# Fitting a nanobody to a response regulator domain

The target's only tyrosine sits in a loop leading into a short strand. That loop, the strand and the neighbouring helices form the site considered here, on a bacterial response regulatory domain-containing protein. The binder is a nanobody, numbered sequentially along its chain rather than by an antibody scheme. All structures and binding effects here come from computation, not from measurement.

Target sequence: MDKAILCVDDEKSILDSLKGQLKRNLGHDFIIEQAEDAKEAMEVLEELMLEQDIQVVVIVSDWLMPDIKGDEFLTEVHARWPGIKKILLTGHANVDAVQRLTNNDSLYAMLQKPWQEDELINTIQSGL

Starting nanobody: EVQLVESGGGLVQAGGSLRLSCVASGITLSPFLNAWYRQPPGNERDWVATILSKQPFIADSVKGRFTVSRDNAKNTLYLQMNSLEPEDTATYYCWDGANKIWGQGTLVTVSS

Here is the predicted structure of the unmutated complex.
């Protein structure tokens, strides 16, 4: 079964950086997919996991795609596919969202923007 | 053998301070996600604080009075509680996100 990592961020420069770093370090073993918002991310998840039999193992998602509530997206993903490790990538997180994600056991880890490549890779690999 | 053990609870007068410790044994605490909860007598368990990696997030009801920290070398999560109020009376539990386990709880009683 092929495995994938999904990156979600509304800024193309962020997605390009994530994709480049992940492909360099993990691209031999994982398909690296991307989405620009929660709606596209959900469509990609459904296509990969339900239609193509590709297991998404990690999501790296921006919380605030601007004013988009990434915590609601990650909570929904956790409800449907609880086995996916969800990593929040954020410049700022708010208390209400962290409470909701902690209560629902939805997050695996958080990284702050700007991030270090080796920290991102190590965090993802610790979840595998 | 795998467990989280809270300590540092007890009886304290209002305005006092306590520091709770949660020591993991048989496992390593998640370096990414740990939390404190509390259960007041006769009530449901309430979220108190989460530490994500190195960044603390504190419930509004205790913000400015409580702080959370983790010492990875000691495999220990801490909750520093200052300016305690009777409403803070509860059993306090720690939670580890990597292993999805809870501690047994430590009772904090704040008297008037």
């Amino acid at each position: 079964m092929d495995k994938a990592i999904l990156c979600v961020d509304d800024e193309k420069s962020i997605l390009d950086s994530l994709k480049g770093q992940l492909k360099r370090n993990l691209g031999h073993d994982f398909i690296i997919e991307q989405a620009e918002d929660a709606k596209e991310a959900m469509e990609v998840l459904e296509e990969l996991m339900l239609e193509q039999d590709i297991q998404v193992v990690v999501i790296v998602s921006d919380w605030l795609m601007p004013d988009i509530k990434g915590d609601e997206f990650l909570t929904e993903v956790h409800a449907r596919w609880p086995g996916i490790k969800k990593i929040l990538l954020t410049g700022h997180a708010n208390v209400d969202a962290v409470q909701r994600l902690t209560n629902n056991d939805s997050l695996y880890a958080m990284l702050q923007k700007p991030w270090q490549e080796d920290e991102l890779i190590n965090t993802i690999q610790s979840g595998l | 053998e795998v467990q989280l053990v809270e300590s540092g609870g007890g009886l304290v007068q209002a305005g006092g301070s306590l520091r709770l410790s949660c020591v993991a044994s048989g496992i390593t605490l998640s370096p990414f996600l740990n939390a404190w909860y509390r259960q007041p007598p006769g009530n449901e368990r309430d979220w108190v604080a989460t530490i994500l990696s190195k960044q603390p997030f504190i419930a509004d009801s205790v913000k400015g009075r409580f702080t959370v920290s983790r010492d990875n070398a000691k495999n220990t999560l801490y909750l520093q509680m200052n300016s305690l109020e009777p409403e803070d009376t509860a059993t306090y539990y720690c939670w580890d996100g990597a292993n999805k386990i809870w501690g047994q709880g430590t009772l904090v009683t704040v008297s008037s």

Each step makes substitutions in the incumbent, the best design so far, and is judged against it. Substitutions are always in the binder.

## The starting contacts of the three loops

Step 1 changes phenylalanine 32 to isoleucine, glutamine 55 to glutamate and glycine 97 to glutamate. Phe32, in CDR1, rests on target Tyr108, Ala109 and Thr123; Gln55, in CDR2, hydrogen-bonds to target Gln112; Gly97, in CDR3, has no steady partner. The variant is predicted to bind far worse. It finds no reliable pose, so blame cannot be assigned.

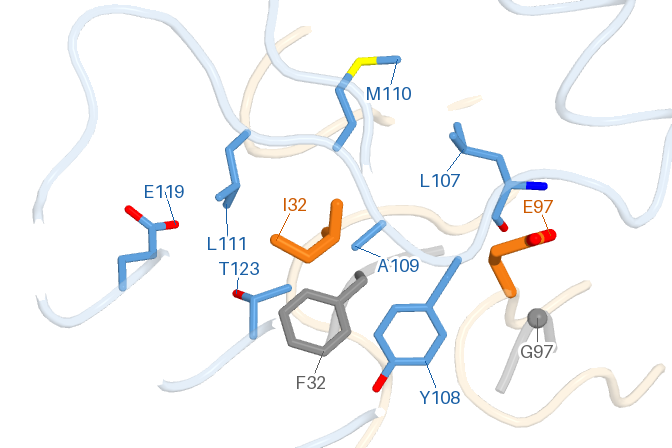
Phenylalanine 32 to isoleucine and glycine 97 to glutamate near target Leu107, Tyr108 and Thr123, with old side chains gray, new ones orange and target residues blue. Dashes in these pictures mark polar contacts in a single prediction; a bond that most other predictions lack is treated as absent in the text.

Step 2 stays within CDR2: leucine 52 to phenylalanine, phenylalanine 57 to methionine and isoleucine 58 to leucine. Leu52 touches target Val98 and Met110, Phe57 covers target Ala93 and Val98, and Ile58 grazes target Val95. Computed binding drops sharply. The placement becomes uncertain although all three remain hydrophobic, suggesting that shape matters here.

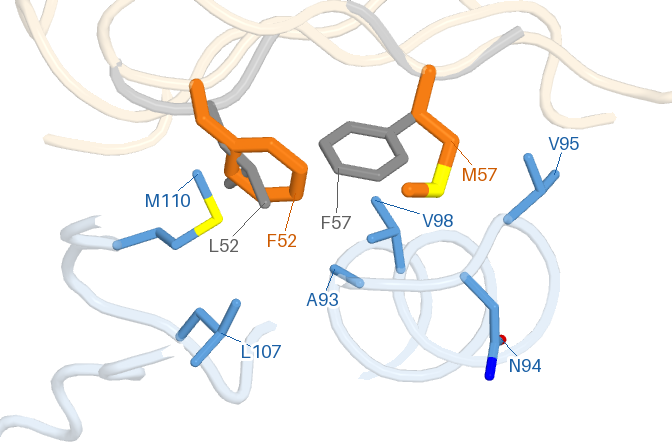
Leucine 52 to phenylalanine and phenylalanine 57 to methionine, overlaid on the earlier pose by target Val98 and Met110.

In step 3, leucine 33 to aspartate accompanies phenylalanine 57 to leucine. The old residues lie against target Leu107 and against target Ala93 and Val98, respectively. The predicted loss is large, with no dependable complex. Burying a charge and removing a ring could each be costly.

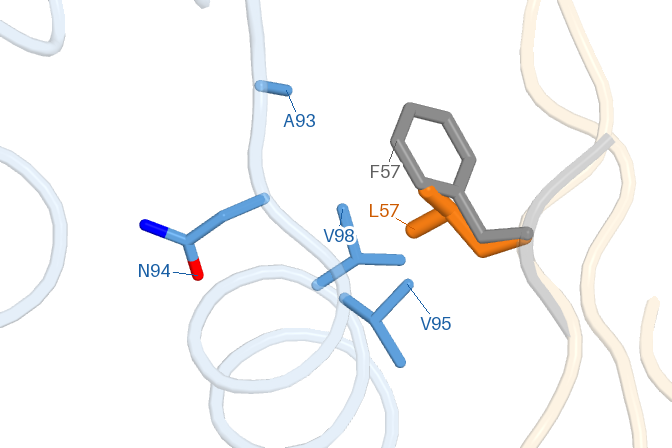
Phenylalanine 57 to leucine, overlaid on the earlier pose by target Ala93 and Val98.

Step 4 combines phenylalanine 32 to leucine, leucine 52 to phenylalanine and lysine 100 to serine. The first two alter the packing around target Ala109 and Met110, while Lys100 of CDR3 forms a salt bridge with target Asp105. This set underperforms badly in silico and does not dock convincingly. Serine cannot keep the ion pair, one of several possible causes.

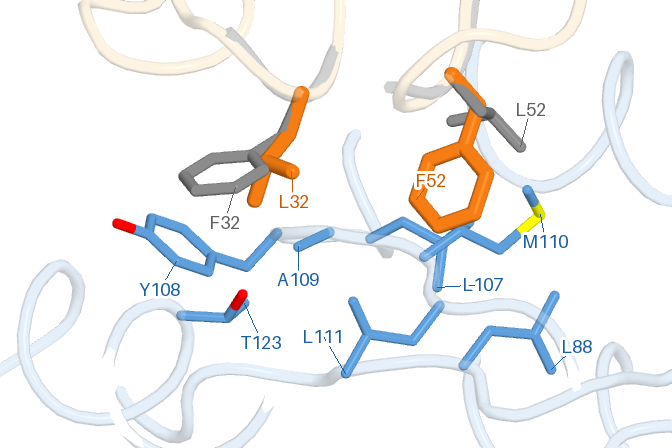
Phenylalanine 32 to leucine and leucine 52 to phenylalanine, overlaid on the earlier pose by target Tyr108 and Met110.

Step 5 tries serine 53 to valine, phenylalanine 57 to glutamate and isoleucine 58 to tryptophan. Ser53 and Ile58 only brush target Met110 and Val95, whereas Phe57 sits on target Ala93 and Val98. The combination is predicted to be very damaging. No clear pose emerges; a carboxylate probably suits that nonpolar patch poorly.

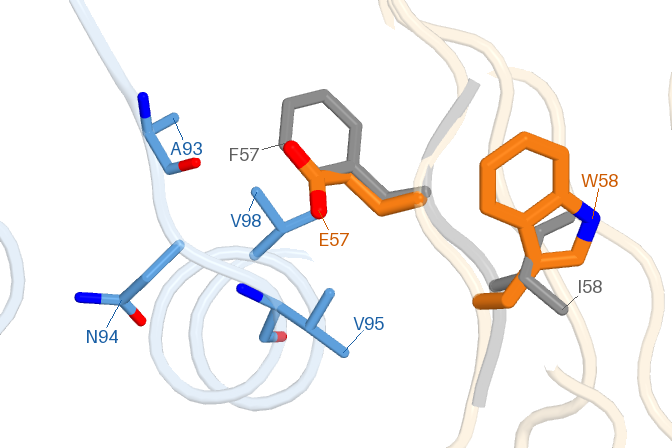
Phenylalanine 57 to glutamate and isoleucine 58 to tryptophan, overlaid on the earlier pose by target Val95 and Val98.

Step 6 brings phenylalanine 32 to glutamine, alanine 35 to proline and lysine 100 to tyrosine. Phe32 meets target Tyr108, Ala109 and Thr123, Ala35 skims target Thr102, and Lys100 pairs with target Asp105. Computed binding goes down, and the pose is unresolved. Besides the lost charge, proline may disturb the binder's own strand.

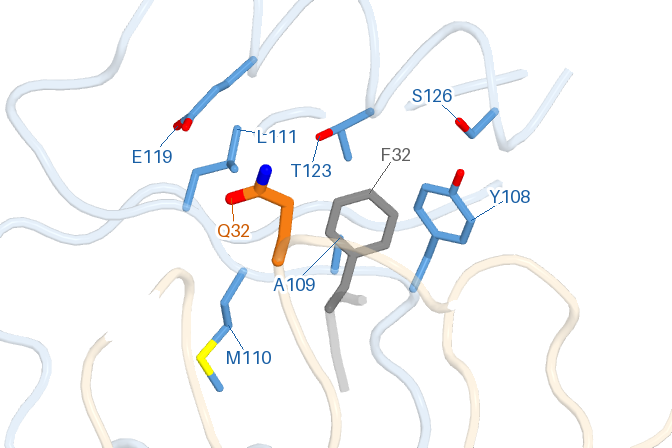
Phenylalanine 32 to glutamine near target Tyr108, Ala109 and Thr123.

Step 7 takes phenylalanine 57 to methionine, isoleucine 58 to tyrosine and lysine 100 to asparagine, involving the contacts with target Ala93, Val98, Val95 and Asp105. A large predicted loss follows, again without a trustworthy pose. Ring and salt bridge go together, so their effects are inseparable.

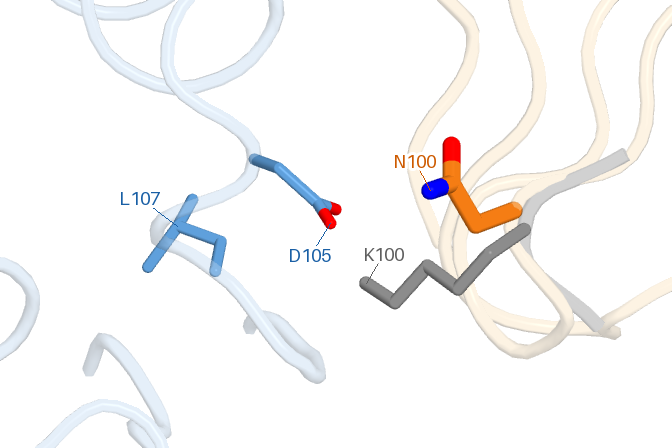
Lysine 100 to asparagine, overlaid on the earlier pose by target Asp105 and Leu107.

## The target strand and its flanking loops

Step 8 is a single CDR2 substitution, lysine 54 to arginine, where the lysine has no steady contact. The variant is predicted to bind better and becomes the incumbent. Arg54 hydrogen-bonds to the backbone of target Gln112 and Pro114 and forms a salt bridge with target Glu119. The charge is unchanged, so the advantage likely comes from the guanidinium group, which can address several acceptors at once.

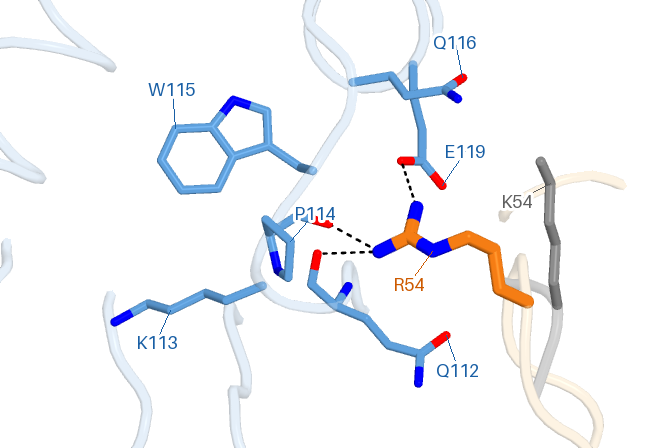
Lysine 54 to arginine by target Gln112, Pro114 and Glu119, with the old binder overlaid on the new pose.

Step 9 pairs phenylalanine 32 to proline with glycine 97 to glutamine. Phe32 now lies on target Thr123 and Ser126, and Gly97 grazes target Leu107. The pair outperforms the incumbent in silico, and both are kept. Pro32 fits against target Ala109, Leu111 and Thr123, while Gln97 hydrogen-bonds to the backbone of target Asn103, Asn104 and Leu107. A stiffer CDR1 and an amide gripping the target loop could both contribute.

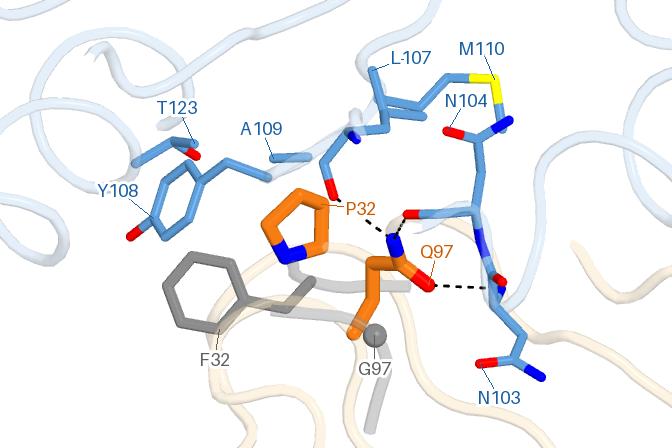
Phenylalanine 32 to proline and glycine 97 to glutamine by target Asn103, Asn104, Leu107 and Ala109.

Step 10 tests phenylalanine 57 to methionine alone. The ring currently spans target Ala93, Asn94, Val95 and Val98. Computed binding falls steeply, and no credible pose remains. This time the cause is isolated: a flexible chain apparently cannot replace a broad, flat ring at the start of this helix.

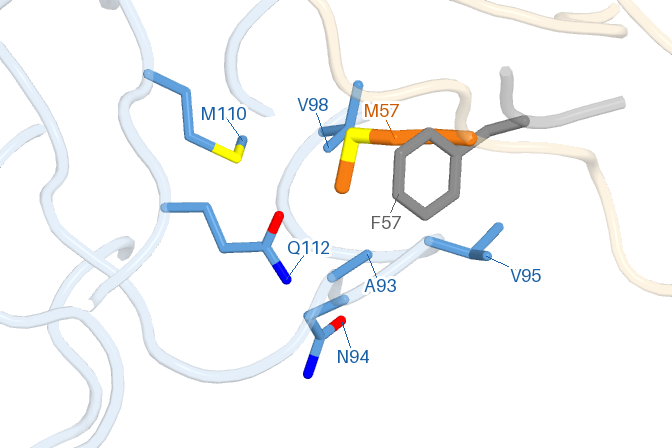
Phenylalanine 57 to methionine by target Ala93, Asn94, Val95 and Val98.

## CDR1 and CDR3 around target Tyr108

Step 11 introduces proline 31 to valine, leucine 33 to phenylalanine and alanine 98 to proline. Pro31 brushes target Ser126, Leu33 touches target Thr102 and Met110, and Ala98 leans on target Tyr108. The result is a predicted gain, and all three carry forward. Val31 reaches target Tyr108 and Thr123, Phe33 adds target Leu107 and Ala109, and Pro98 stays on the tyrosine. Fuller nonpolar packing probably helps, though the credit is shared.

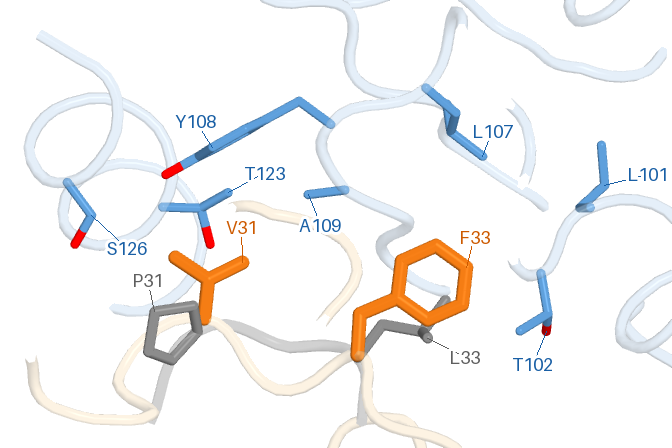
Leucine 33 to phenylalanine and proline 31 to valine by target Thr102, Leu107, Tyr108 and Thr123.

Step 12 makes serine 53 to asparagine, glutamine 97 to asparagine and proline 98 to alanine. Ser53 just reaches target Glu119, Gln97 holds the target loop's backbone, and Pro98 rests on target Tyr108. The variant is predicted to bind worse. Asn53 gains hydrogen bonds to target Gln112 and Glu119, but Asn97 misses target Asn103, and binder Phe33 leaves target Leu107. A shorter amide and a looser CDR3 may outweigh the new bonds.

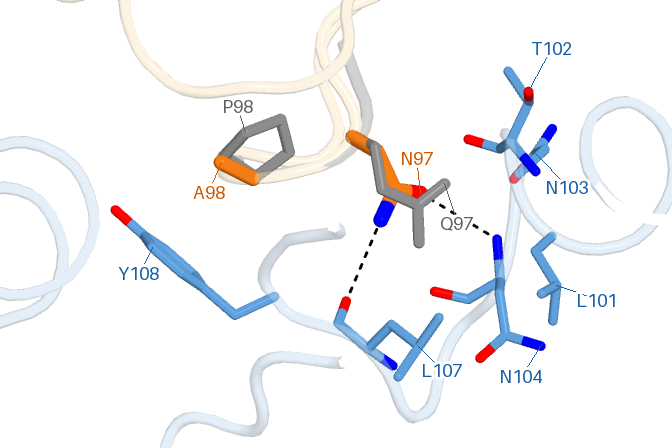
Glutamine 97 to asparagine and proline 98 to alanine by target Asn103, Leu107 and Tyr108.

Step 13 applies valine 31 to isoleucine, phenylalanine 33 to leucine and isoleucine 58 to tyrosine. Val31 contacts target Tyr108 and Thr123, Phe33 spans target Thr102, Leu107, Ala109 and Met110, and Ile58 skims target Val95. The set underperforms in silico. Ile31 trades the tyrosine for target Ser126, Leu33 retains only target Thr102 and Met110, and Tyr58 stays marginal. Thinner CDR1 packing is the likely cost.

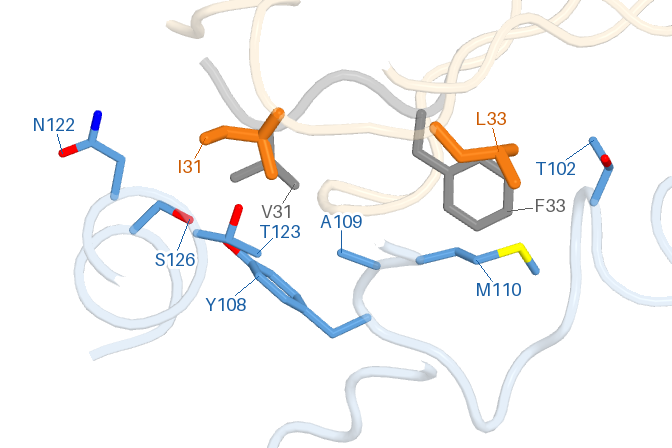
Phenylalanine 33 to leucine and valine 31 to isoleucine by target Tyr108, Met110 and Thr123.

Step 14 couples phenylalanine 33 to aspartate with leucine 52 to isoleucine. Phe33 bridges target Thr102 and the strand, and Leu52 lies on target Met110 and Gln112. Together they are predicted to be severely damaging. Asp33 hydrogen-bonds to the backbone of target Met110 but gives up target Thr102 and Leu107. Ile52 broadens its contacts, while binder Phe57 loses target Asn94 and Val95. A backbone bond probably cannot repay burying a charge.

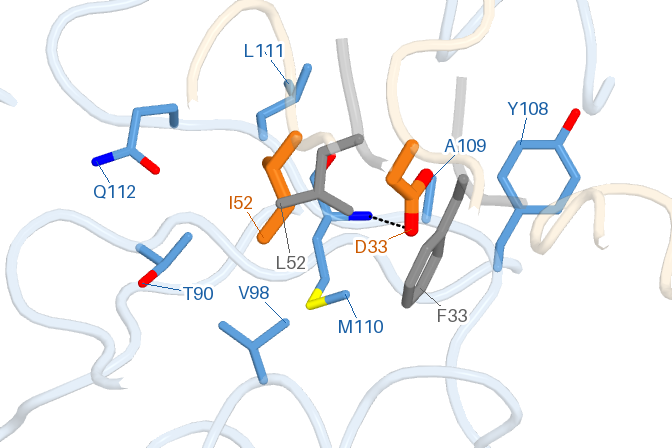
Phenylalanine 33 to aspartate and leucine 52 to isoleucine by target Val98, Ala109 and Met110.

Step 15 consists of valine 31 to leucine, phenylalanine 33 to leucine and isoleucine 58 to valine, starting from the same contacts as step 13. Computed binding goes far down. Leu31 touches only target Ser126, Leu33 scarcely reaches target Thr102 and Met110, and Val58 remains peripheral. Binder Gln97 also loses target Asn103, suggesting that a poor CDR1 fit unsettles CDR3.

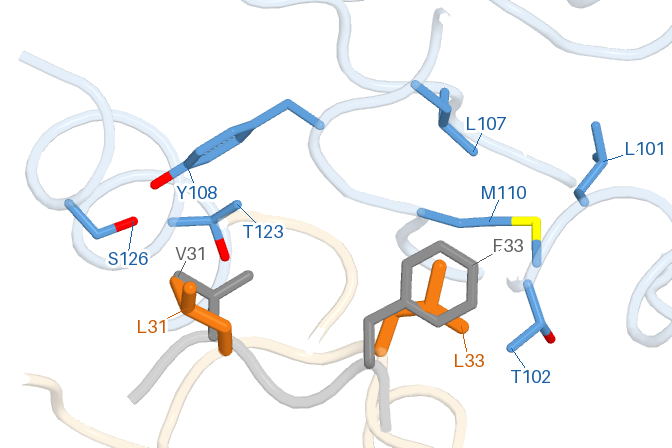
Phenylalanine 33 to leucine and valine 31 to leucine by target Thr102, Met110 and Ser126.

Step 16 joins valine 31 to proline, phenylalanine 33 to leucine and glutamine 97 to asparagine. The old residues surround target Tyr108, and both Phe33 and Gln97 engage target Leu107. The variant is predicted to bind much worse. Pro31 only grazes target Ser126, Leu33 loses target Leu107 and Ala109, and Asn97 shifts to the backbone of target Leu107 and Tyr108. Smaller side chains seem to loosen the hold on this loop.

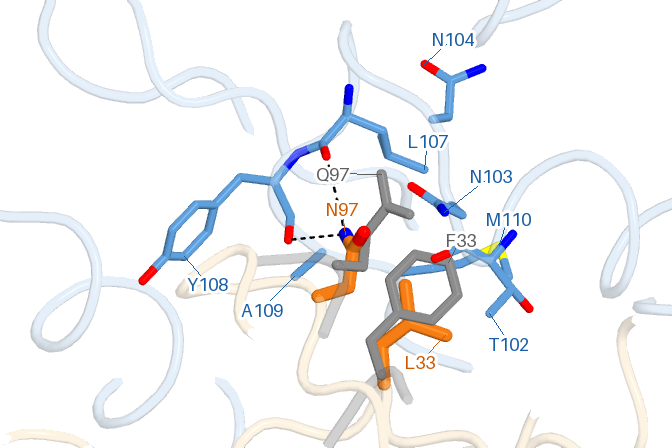
Glutamine 97 to asparagine and phenylalanine 33 to leucine by target Asn103, Leu107 and Tyr108.

## The rim and the neighbours of target Gln112 and Thr123

Step 17 changes leucine 29 to phenylalanine, asparagine 34 to glutamine and glutamine 55 to glutamate. The two CDR1 residues have no steady target partner, and Gln55 now only brushes target Gln112. The trio is predicted to be advantageous and joins the incumbent. The contacts are essentially unchanged and do not explain the gain. Glu55, also present in step 1, is evidently tolerated in this setting.

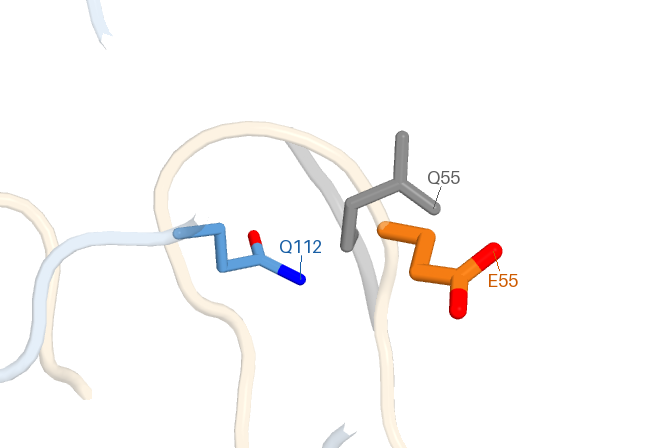
Glutamine 55 to glutamate beside target Gln112.

Step 18 tries valine 31 to leucine and proline 98 to arginine, whose old side chains rest on target Thr123 and Tyr108, respectively. The predicted loss is large. Arg98 keeps the tyrosine and hydrogen-bonds to target Ser126, but Leu31 makes only glancing contact and binder Phe33 loses target Leu107. Compact residues may seat these loops better.

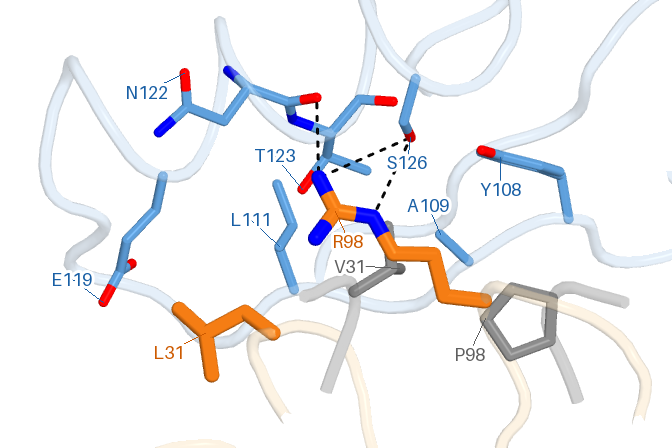
Valine 31 to leucine and proline 98 to arginine by target Tyr108, Thr123 and Ser126.

Step 19 combines phenylalanine 33 to leucine with arginine 54 to serine. Phe33 covers target Thr102, Leu107, Ala109 and Met110, and Arg54 bonds to the backbone of target Gln112 and Pro114. Computed binding goes down. Leu33 again lets go of target Leu107 and Ala109, and Ser54 has no lasting contact. Both probably lack the necessary reach.

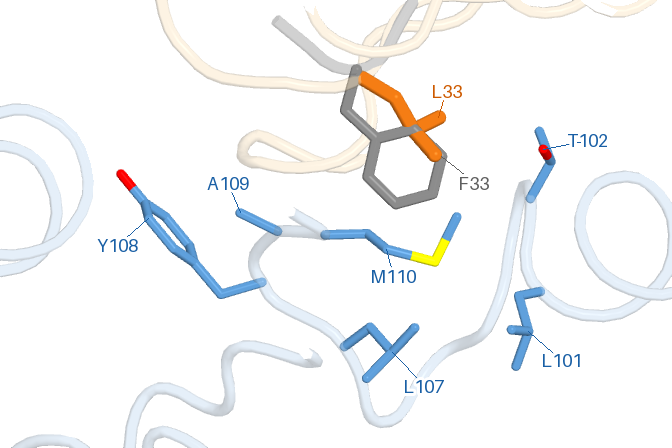
Phenylalanine 33 to leucine by target Thr102, Leu107, Ala109 and Met110.

## What the target wants from a binder

The best design is the incumbent from step 17, carrying the substitutions of steps 8, 9, 11 and 17. It is predicted to bind far better than the starting nanobody, with a confidently modelled interface.

Final nanobody: EVQLVESGGGLVQAGGSLRLSCVASGITFSVPFQAWYRQPPGNERDWVATILSREPFIADSVKGRFTVSRDNAKNTLYLQMNSLEPEDTATYYCWDQPNKIWGQGTLVTVSS

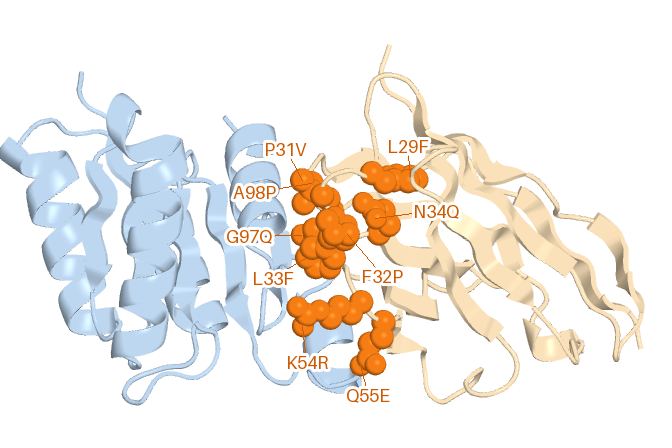
The whole final complex, with the target pale blue, the binder pale orange and side chains that differ from the start as orange spheres.

The predictions favor two aromatic anchors on the binder: Phe57 over target Ala93 through Val98, and Phe33 across target Thr102, Leu107, Ala109 and Met110. Between them lie binder Tyr37, Trp47 and Thr50, never varied here, and Leu52.

Around this core, they favor long polar side chains that reach the target's backbone: Arg54 at target Gln112 and Pro114, Gln97 at target Asn103, Asn104 and Leu107, and Lys100, which also lies against target Asp105. Compact residues suit the edge, with Val31 on target Thr123, Pro32 next in the loop and Pro98 on target Tyr108.

The predictions argue against giving up either ring, placing acids at binder positions 33 or 57, shortening the side chains at 54 or 97, and lengthening the one at 31. Only Arg54 and Phe57 are supported by single substitutions; the other preferences are inferred from combinations.